Student: The target is TrbI, the type-F conjugative transfer system protein from Enterobacteriaceae; the chain shown may be one domain of it.
Target sequence: MATFILVSQLVMTMAGWGYLKVTTPEIVVFDMKGTIDLFKEQSARQSLDEEKAQRLTRRFNTALTDSLGDWQSSHNAILLVKPAVISEQTDITQEIRADIARRMQEGQ
Starting design, an 81-residue minibinder: SLEELKEELREVAKRFAKREGWKIESIEFEYREGAPPVYTFQVTVEDGDDVYPIATVFVNTEEQFEAALRKILEVLEAKLA

The predicted pose of the binder on its target:
Amino acid sequence: MATFILVSQLVMTMAGWGYLKVTTPEIVVFDMKGTIDLFKEQSARQSLDEEKAQRLTRRFNTALTDSLGDWQSSHNAILLVKPAVISEQTDITQEIRADIARRMQEGQ
Amino acid sequence: SLEELKEELREVAKRFAKREGWKIESIEFEYREGAPPVYTFQVTVEDGDDVYPIATVFVNTEEQFEAALRKILEVLEAKLA
């Protein structure tokens, strides 16, 4: 099963929240690959059948997309994946991962 | 100019993806009219069987957009150095 982050959903979400900020955009870092890999590892431990695994993956993708979309729509920021930046940038990975976990728990 | 910046950023993004071993899936620049208008930039890569964005910009003014693209270019060029 391919695990994809659907970028078009992110853009549509952000368009509904966009408003002018006068400050210079700030770069933030998110460990996208590490987050996807963590989810794959955790889901593999559950020994789910294919149908349950697909539902869990869809819930994860939705939670990830919504969390990132909500964060970016409230900030005038550039999001880069972790390999693209030097380690001194603001890293939102743990904040987003916690928010994903919360969203997935609420959707049960 | 903004168009020259976009072309330079495309080239640098391709070089960065190649260095990381990623295949470029898309590089998109978009303007959407509205209240407020939206300027977006996004680079998506294929990393094995995963497809995900490595850079995204979402801003409401051309000035912010140009500033964001210049910052991304600076960061990627510094990483490639």
Every structure and binding outcome here is estimated by computer from predicted interfaces, and none has been measured. The first variant is V51I+V59F, two substitutions on the binder's third strand. One lengthens an aliphatic side chain; the other swaps valine for a large aromatic. What happens?

Tutor: No real change is predicted, so the starting design remains the working design. The model can't settle on a placement for that design, which leaves no trustworthy "before" contacts. In the variant, F59 rests against the target's P25 and N76, while I51 finds no lasting partner. Perhaps one aromatic contact is too little to fix the binder in place.

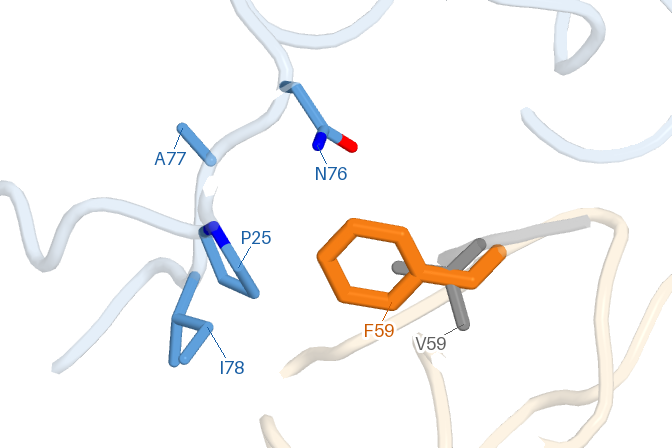
Close-up of V59F, with the old side chain in gray, the new one in orange and the target's P25, N76, A77 and I78 in blue. Here and below, any dashes link polar atoms that lie close in one sampled model; the discussion ignores those that don't recur across predictions.

Student: Next is V38T+Y52R+K71V. V38 is on strand 2, Y52 on strand 3 and K71 on helix 2. A polar residue replaces an aliphatic one, a positive charge replaces an aromatic ring, and a positive charge disappears.

Tutor: This variant takes a predicted loss, and the working design stays as it was. Neither version has a dependable pose, so no contact can be credited or blamed at any of the three positions. The contacts simply don't explain the result.

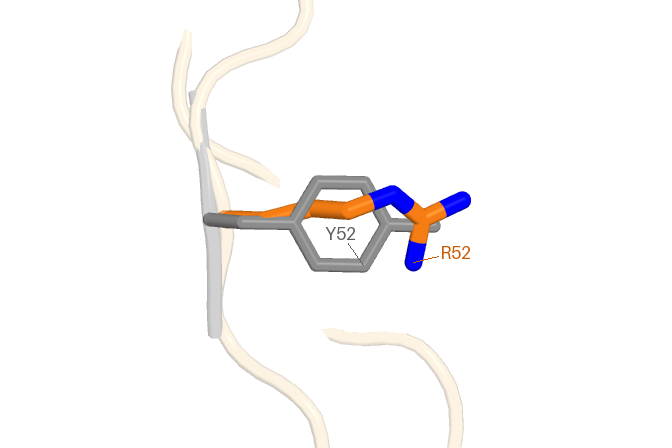
Close-up of Y52R, with the old binder laid onto the new pose and no target residue close enough to be drawn.

Student: Then F58M alone, on strand 3. Both side chains are large and nonpolar, but methionine is flexible and has no ring.

Tutor: The prediction barely moves, and the substitution isn't kept. M58 lies against the target's M14 and A15, though there is no reliable earlier pose to compare it with. Since one greasy side chain replaces another, a small effect is unsurprising.

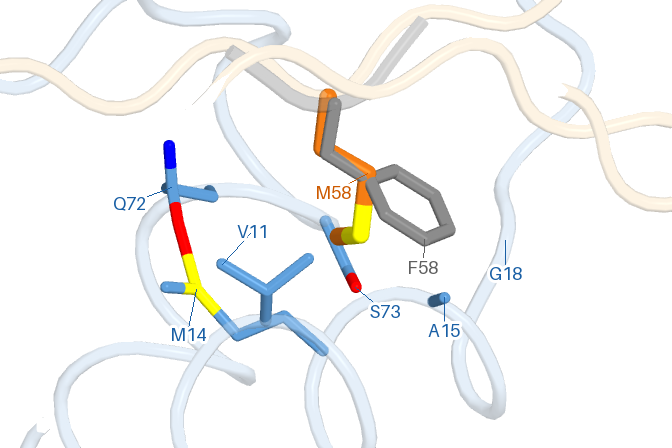
Close-up of F58M, with the target's V11, M14, A15, G18, Q72 and S73.

Student: What about A67L, a single substitution on helix 2 that puts a bulkier nonpolar side chain in place of a small one?

Tutor: Again the predicted binding is about level, and the working design is unchanged. Position 67 has no trustworthy contacts before or after, so this says little about whether leucine suits the site.

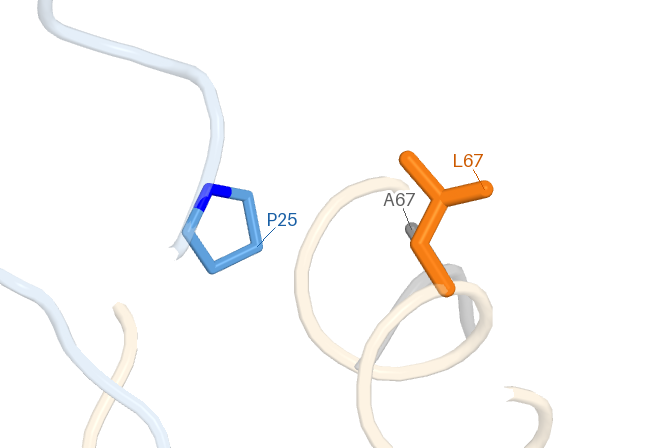
Close-up of A67L, with the target's P25.

Student: The next variant is T56M+V75S. T56, on strand 3, becomes longer and more nonpolar; V75, on helix 2, becomes small and polar.

Tutor: A large predicted gain, and this becomes the working design. It now has a defined interface. The side chain of M56 packs on the target's L79, while the backbone at 56 hydrogen-bonds to Q72 and pairs with the backbone of L79. On helix 2, the side chain of S75 hydrogen-bonds to the backbone of the target's A84, which valine's side chain could not do. Both changes look chemically sensible, but they arrived together, so the gain can't be divided between them.

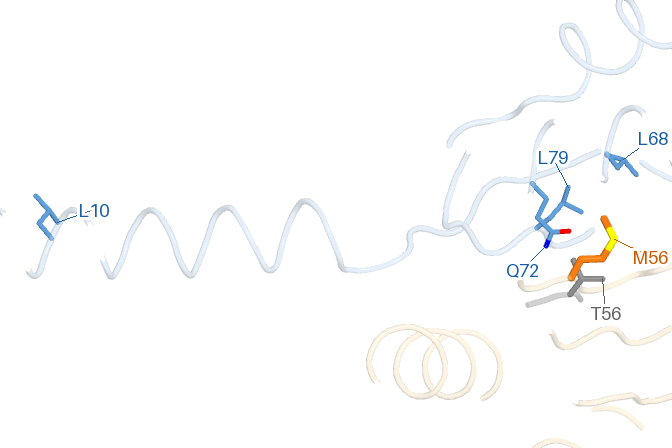
Close-up of T56M, with the target's L10, L68, Q72 and L79.

Student: Now I54R+M56S, both on strand 3. In the working design, I54 packs on the target's V81 and pairs with its backbone, and M56 has the contacts you just described. Arginine brings charge and length; serine is small and polar.

Tutor: The result is a large predicted loss, so both substitutions are dropped. The confident placement disappears, and the contacts of both residues go with it. A likely reason is that two nonpolar side chains facing V81 and L79 have been replaced by a charged one and a polar one. Which did more harm is unknown.

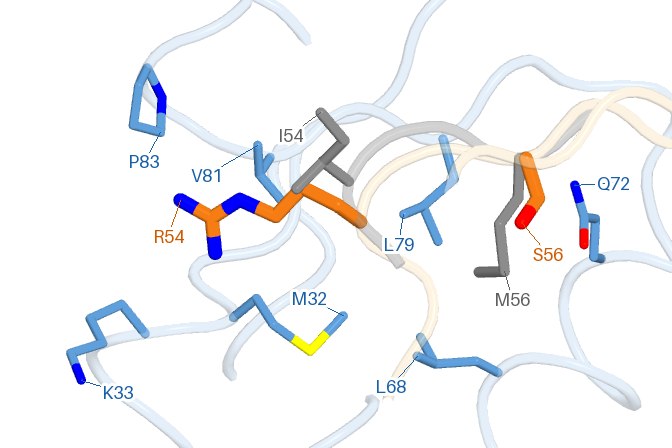
Close-up of M56S and I54R, with the variant laid onto the earlier design's pose, beside the target's M32, K33, L68, Q72, L79, V81 and P83.

Student: F16I+V59I comes next. F16, on helix 1, packs on the target's P83 and A84. V59, on strand 3, only grazes P25 and N76. Both become isoleucine.

Tutor: Predicted binding falls sharply, and the working design stands. I16 keeps no steady contact with the target, whereas I59 settles on P25. Elsewhere, F58 loses its packing on S73, and S75 loses its hydrogen bond to the backbone of A84. Losing the broad aromatic face at 16 may be the main problem, but the pair doesn't isolate it.

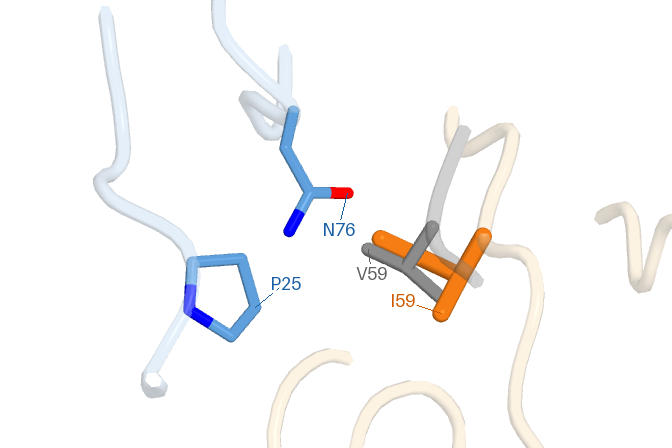
Close-up of V59I, with the target's P25 and N76.

Student: V57E+F58Y puts a negative charge on strand 3 where V57 packs on the target's I78, and adds a hydroxyl to the ring that packs on Q72 and S73. Does either matter?

Tutor: Together they leave the prediction essentially flat, and neither is carried forward. E57 still lies against I78, and Y58 still covers Q72 and S73. Binder K71 gains a salt bridge with the target's E26, while binder Q64 loses its packing on P25. Those shifts may offset each other.

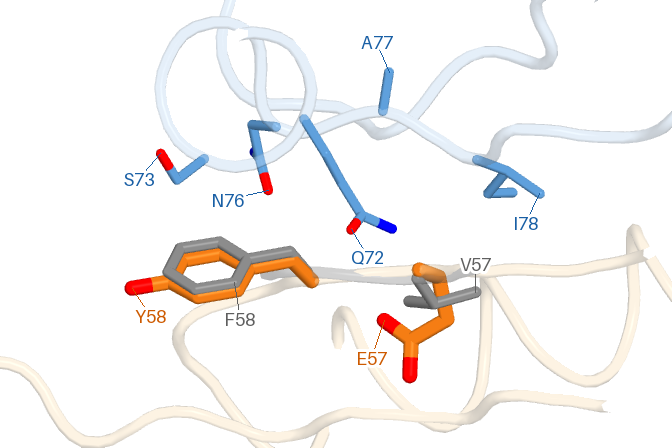
Close-up of F58Y and V57E, with the target's Q72, S73, N76, A77 and I78.

Student: K79V is a single substitution on helix 2. K79 packs on the target's A84 and I86, and valine is shorter, uncharged and nonpolar.

Tutor: It brings a predicted gain and becomes the new working design. V79 keeps A84 and I86 and adds V85, so a nonpolar side chain now meets a largely nonpolar patch, which probably suits it better than lysine's charge. The salt bridge between binder K71 and target E26 also appears here.

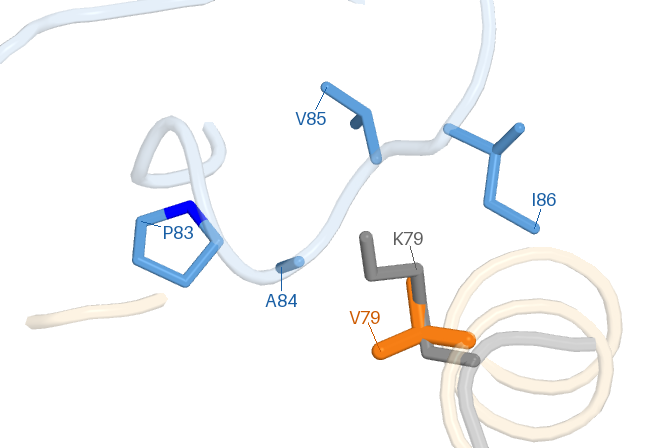
Close-up of K79V, with the target's P83, A84, V85 and I86.

Student: Consider E20D+P36A+K71R. E20, on helix 1, just grazes the target's P83; P36, in a loop, has no steady partner. K71 hydrogen-bonds to the backbone of P25, bridges to E26 and packs on I78. The charge at 71 is kept, isn't it?

Tutor: It is, yet the variant shows a predicted loss and is set aside. R71 keeps the hydrogen bond to P25's backbone and packs on I27 and I78, but its salt bridge with E26 is missing from the model. D20 grazes P83 as before, and A36 only skims Q9 and T13. Binder Q64 also loses its hydrogen bond to the backbone of T23. Fewer polar links along this edge could account for the drop, though three substitutions changed at once.

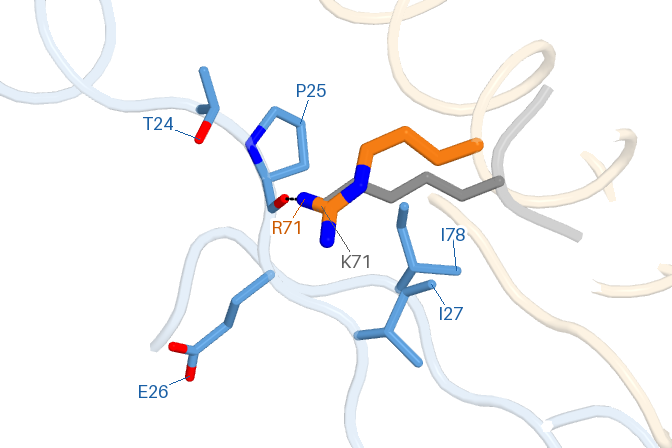
Close-up of K71R, with the target's T24, P25, E26, I27 and I78.

Student: A55F+K71E enlarges a strand 3 residue that lightly touches the target's L79 and L80, and reverses the charge on helix 2.

Tutor: That too is a predicted loss, so the working design holds. F55 does gain packing on L80 and A84, and binder W22 picks up V81. E71, however, keeps only I78, giving up both the hydrogen bond to P25's backbone and the salt bridge. Placing a negative charge near the target's negative E26 is a plausible cause, but A55F can't be cleared.

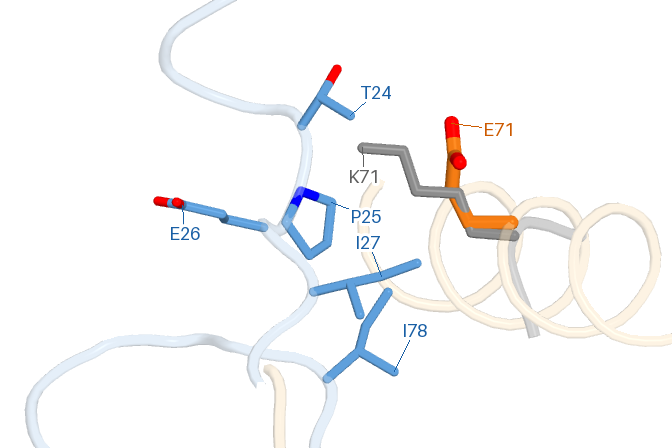
Close-up of K71E, with the target's T24, P25, E26, I27 and I78.

Student: K14E+V79P flips a charge on helix 1, at a position with no steady target contact, and puts proline into helix 2 where V79 packs on the target's A84, V85 and I86.

Tutor: A steep predicted loss follows, and neither substitution is kept. E14 touches the target no more than K14 did. P79 retains I86 but loses A84 and V85. Proline commonly disrupts helices, so it is the likelier culprit, though the pair doesn't prove it.

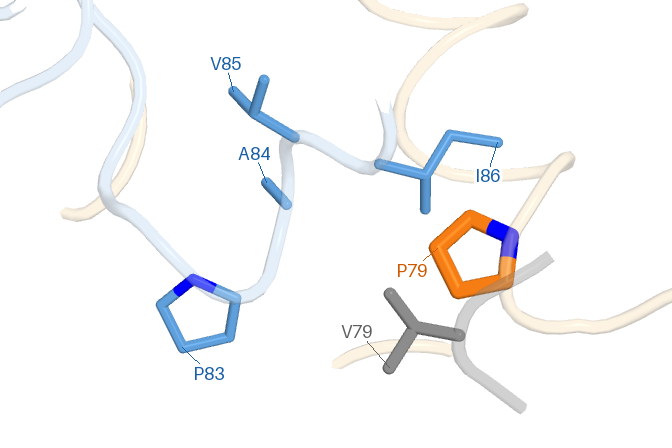
Close-up of V79P, with the target's P83, A84, V85 and I86.

Student: How about D47Y+M56Y? D47, on strand 2, sits lightly beside the target's K33. M56, on strand 3, packs on L68, Q72 and L79, with its backbone bonded to Q72 and L79. Both become tyrosine.

Tutor: The predicted loss is large, and the working design is retained. Y47 packs on K33 and I36, and binder F16, E20 and W22 all gain packing, so more contact doesn't mean better predicted binding. Y56 loses L68 and the backbone hydrogen bond to Q72, though its pairing with L79 survives. The rigid ring may fit less well than flexible methionine, and D47's negative charge beside K33 is gone as well.

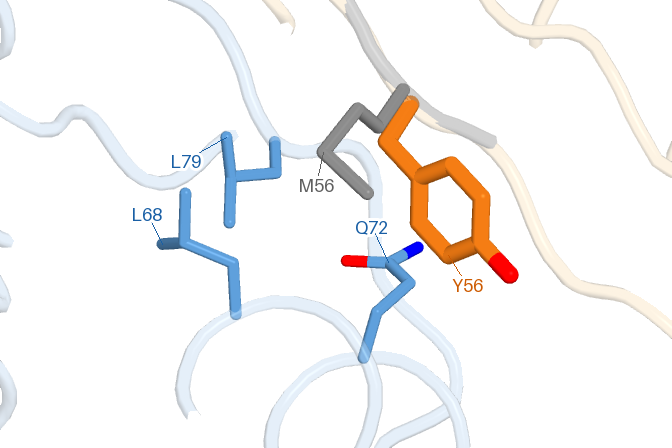
Close-up of M56Y, with the target's L68, Q72 and L79.

Student: Next, K14E+E20M+F58Q. The first two are on helix 1: one reverses a charge away from the target, the other swaps a charge for a nonpolar side chain near P83. The third puts a polar amide on strand 3, where F58 packs on the target's Q72 and S73.

Tutor: This one earns a predicted gain and becomes the working design. M20 packs properly on P83, which E20 only grazed. Q58 keeps Q72 and forms a hydrogen bond to S73. Matching nonpolar to nonpolar and polar to polar may explain the improvement. E14 still has no steady contact, and the three substitutions' shares can't be separated.

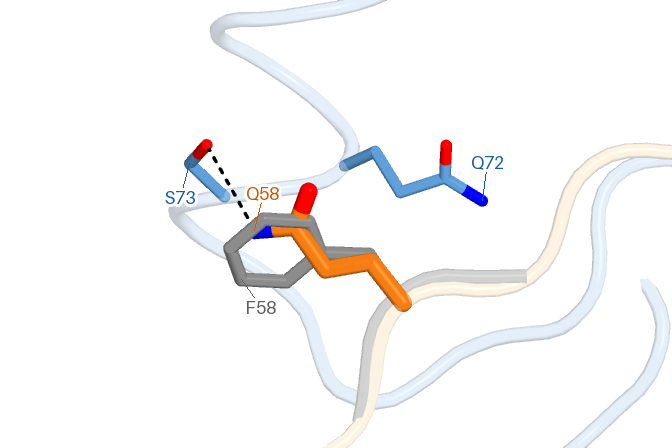
Close-up of F58Q, with the target's Q72 and S73.

Student: K71M+A78H returns to helix 2. Methionine has length without charge, and histidine replaces a small alanine that grazes the target's I86.

Tutor: It gives a predicted loss and isn't adopted. M71 packs on I27 and I78 but can't supply K71's salt bridge with E26 or its hydrogen bond to P25's backbone. H78 packs on I86 more fully than alanine did. Losing the charged group at 71 is a reasonable explanation, with A78H as a possible contributor.

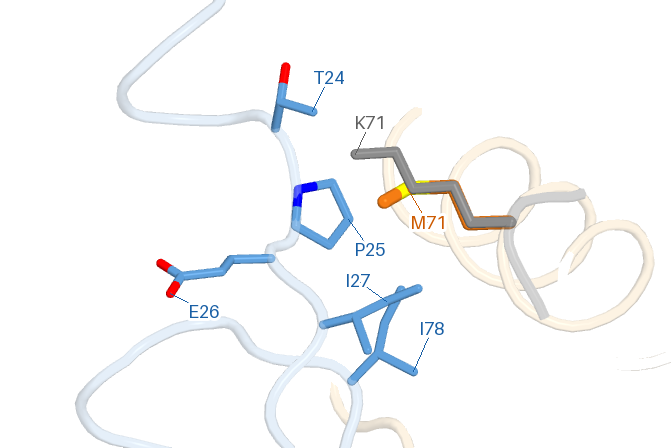
Close-up of K71M, with the target's T24, P25, E26, I27 and I78.

Student: And A68Q alone? A68, on helix 2, packs on the target's P25 and I78; glutamine is larger and polar.

Tutor: A large predicted loss, so alanine stays. Q68 still touches P25 and I78, and the only listed loss is binder Q64's hydrogen bond to the backbone of T23. That seems too little to explain so big a drop. Glutamine's added size and polarity may be unwelcome there, but the contacts don't settle it.

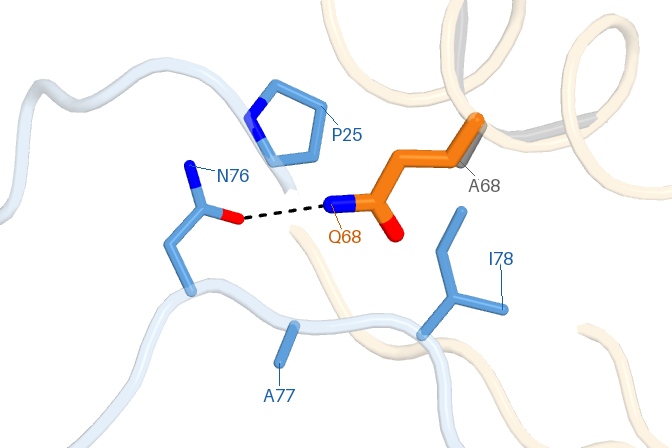
Close-up of A68Q, with the old binder laid onto the new pose, beside the target's P25, N76, A77 and I78.

Student: Which design is best overall, and what does this target want from a binder?

Tutor: The best is the working design that includes K14E+E20M+F58Q, along with the earlier T56M+V75S and K79V. It is a large predicted gain over the start, with a confident modelled interface.
Final design: SLEELKEELREVAERFAKRMGWKIESIEFEYREGAPPVYTFQVTVEDGDDVYPIAMVQVNTEEQFEAALRKILESLEAVLA

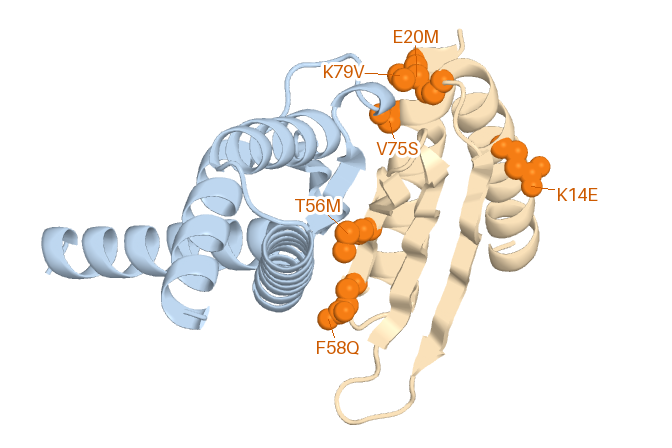
The whole final complex, with the target in pale blue, the binder in pale orange and the side chains that differ from the start as orange spheres.

The predictions favor a binder whose strand 3 lines up with the target's strand around L79 and V81, with nonpolar side chains at 54 and 56. Isoleucine and methionine serve there; arginine with serine, and tyrosine at 56 alongside D47Y, both came with large losses. At 58, the polar S73 accepts glutamine, but phenylalanine and tyrosine also pack there.

Helix 2 carries the other half. Position 71 favors lysine, which reaches both E26 and the backbone of P25; valine, arginine, glutamate and methionine all appeared in losing variants, though never alone. Position 68 favors small alanine, and 79 favors valine over lysine, the two clearest lessons because each was tested singly. Proline at 79 is best avoided. Serine at 75 offers a hydrogen bond to A84's backbone, but its own share of the gain is unproven.

On helix 1, F16 and M20 give P83 nonpolar company. At the edge, D47 and D50 form modelled salt bridges with K33 and K40, although D50 also sits near the like-charged D37. In short, the predictions favor nonpolar side chains against nonpolar patches, a positive charge for E26, and caution about bulk: extra contacts alone didn't ensure a gain.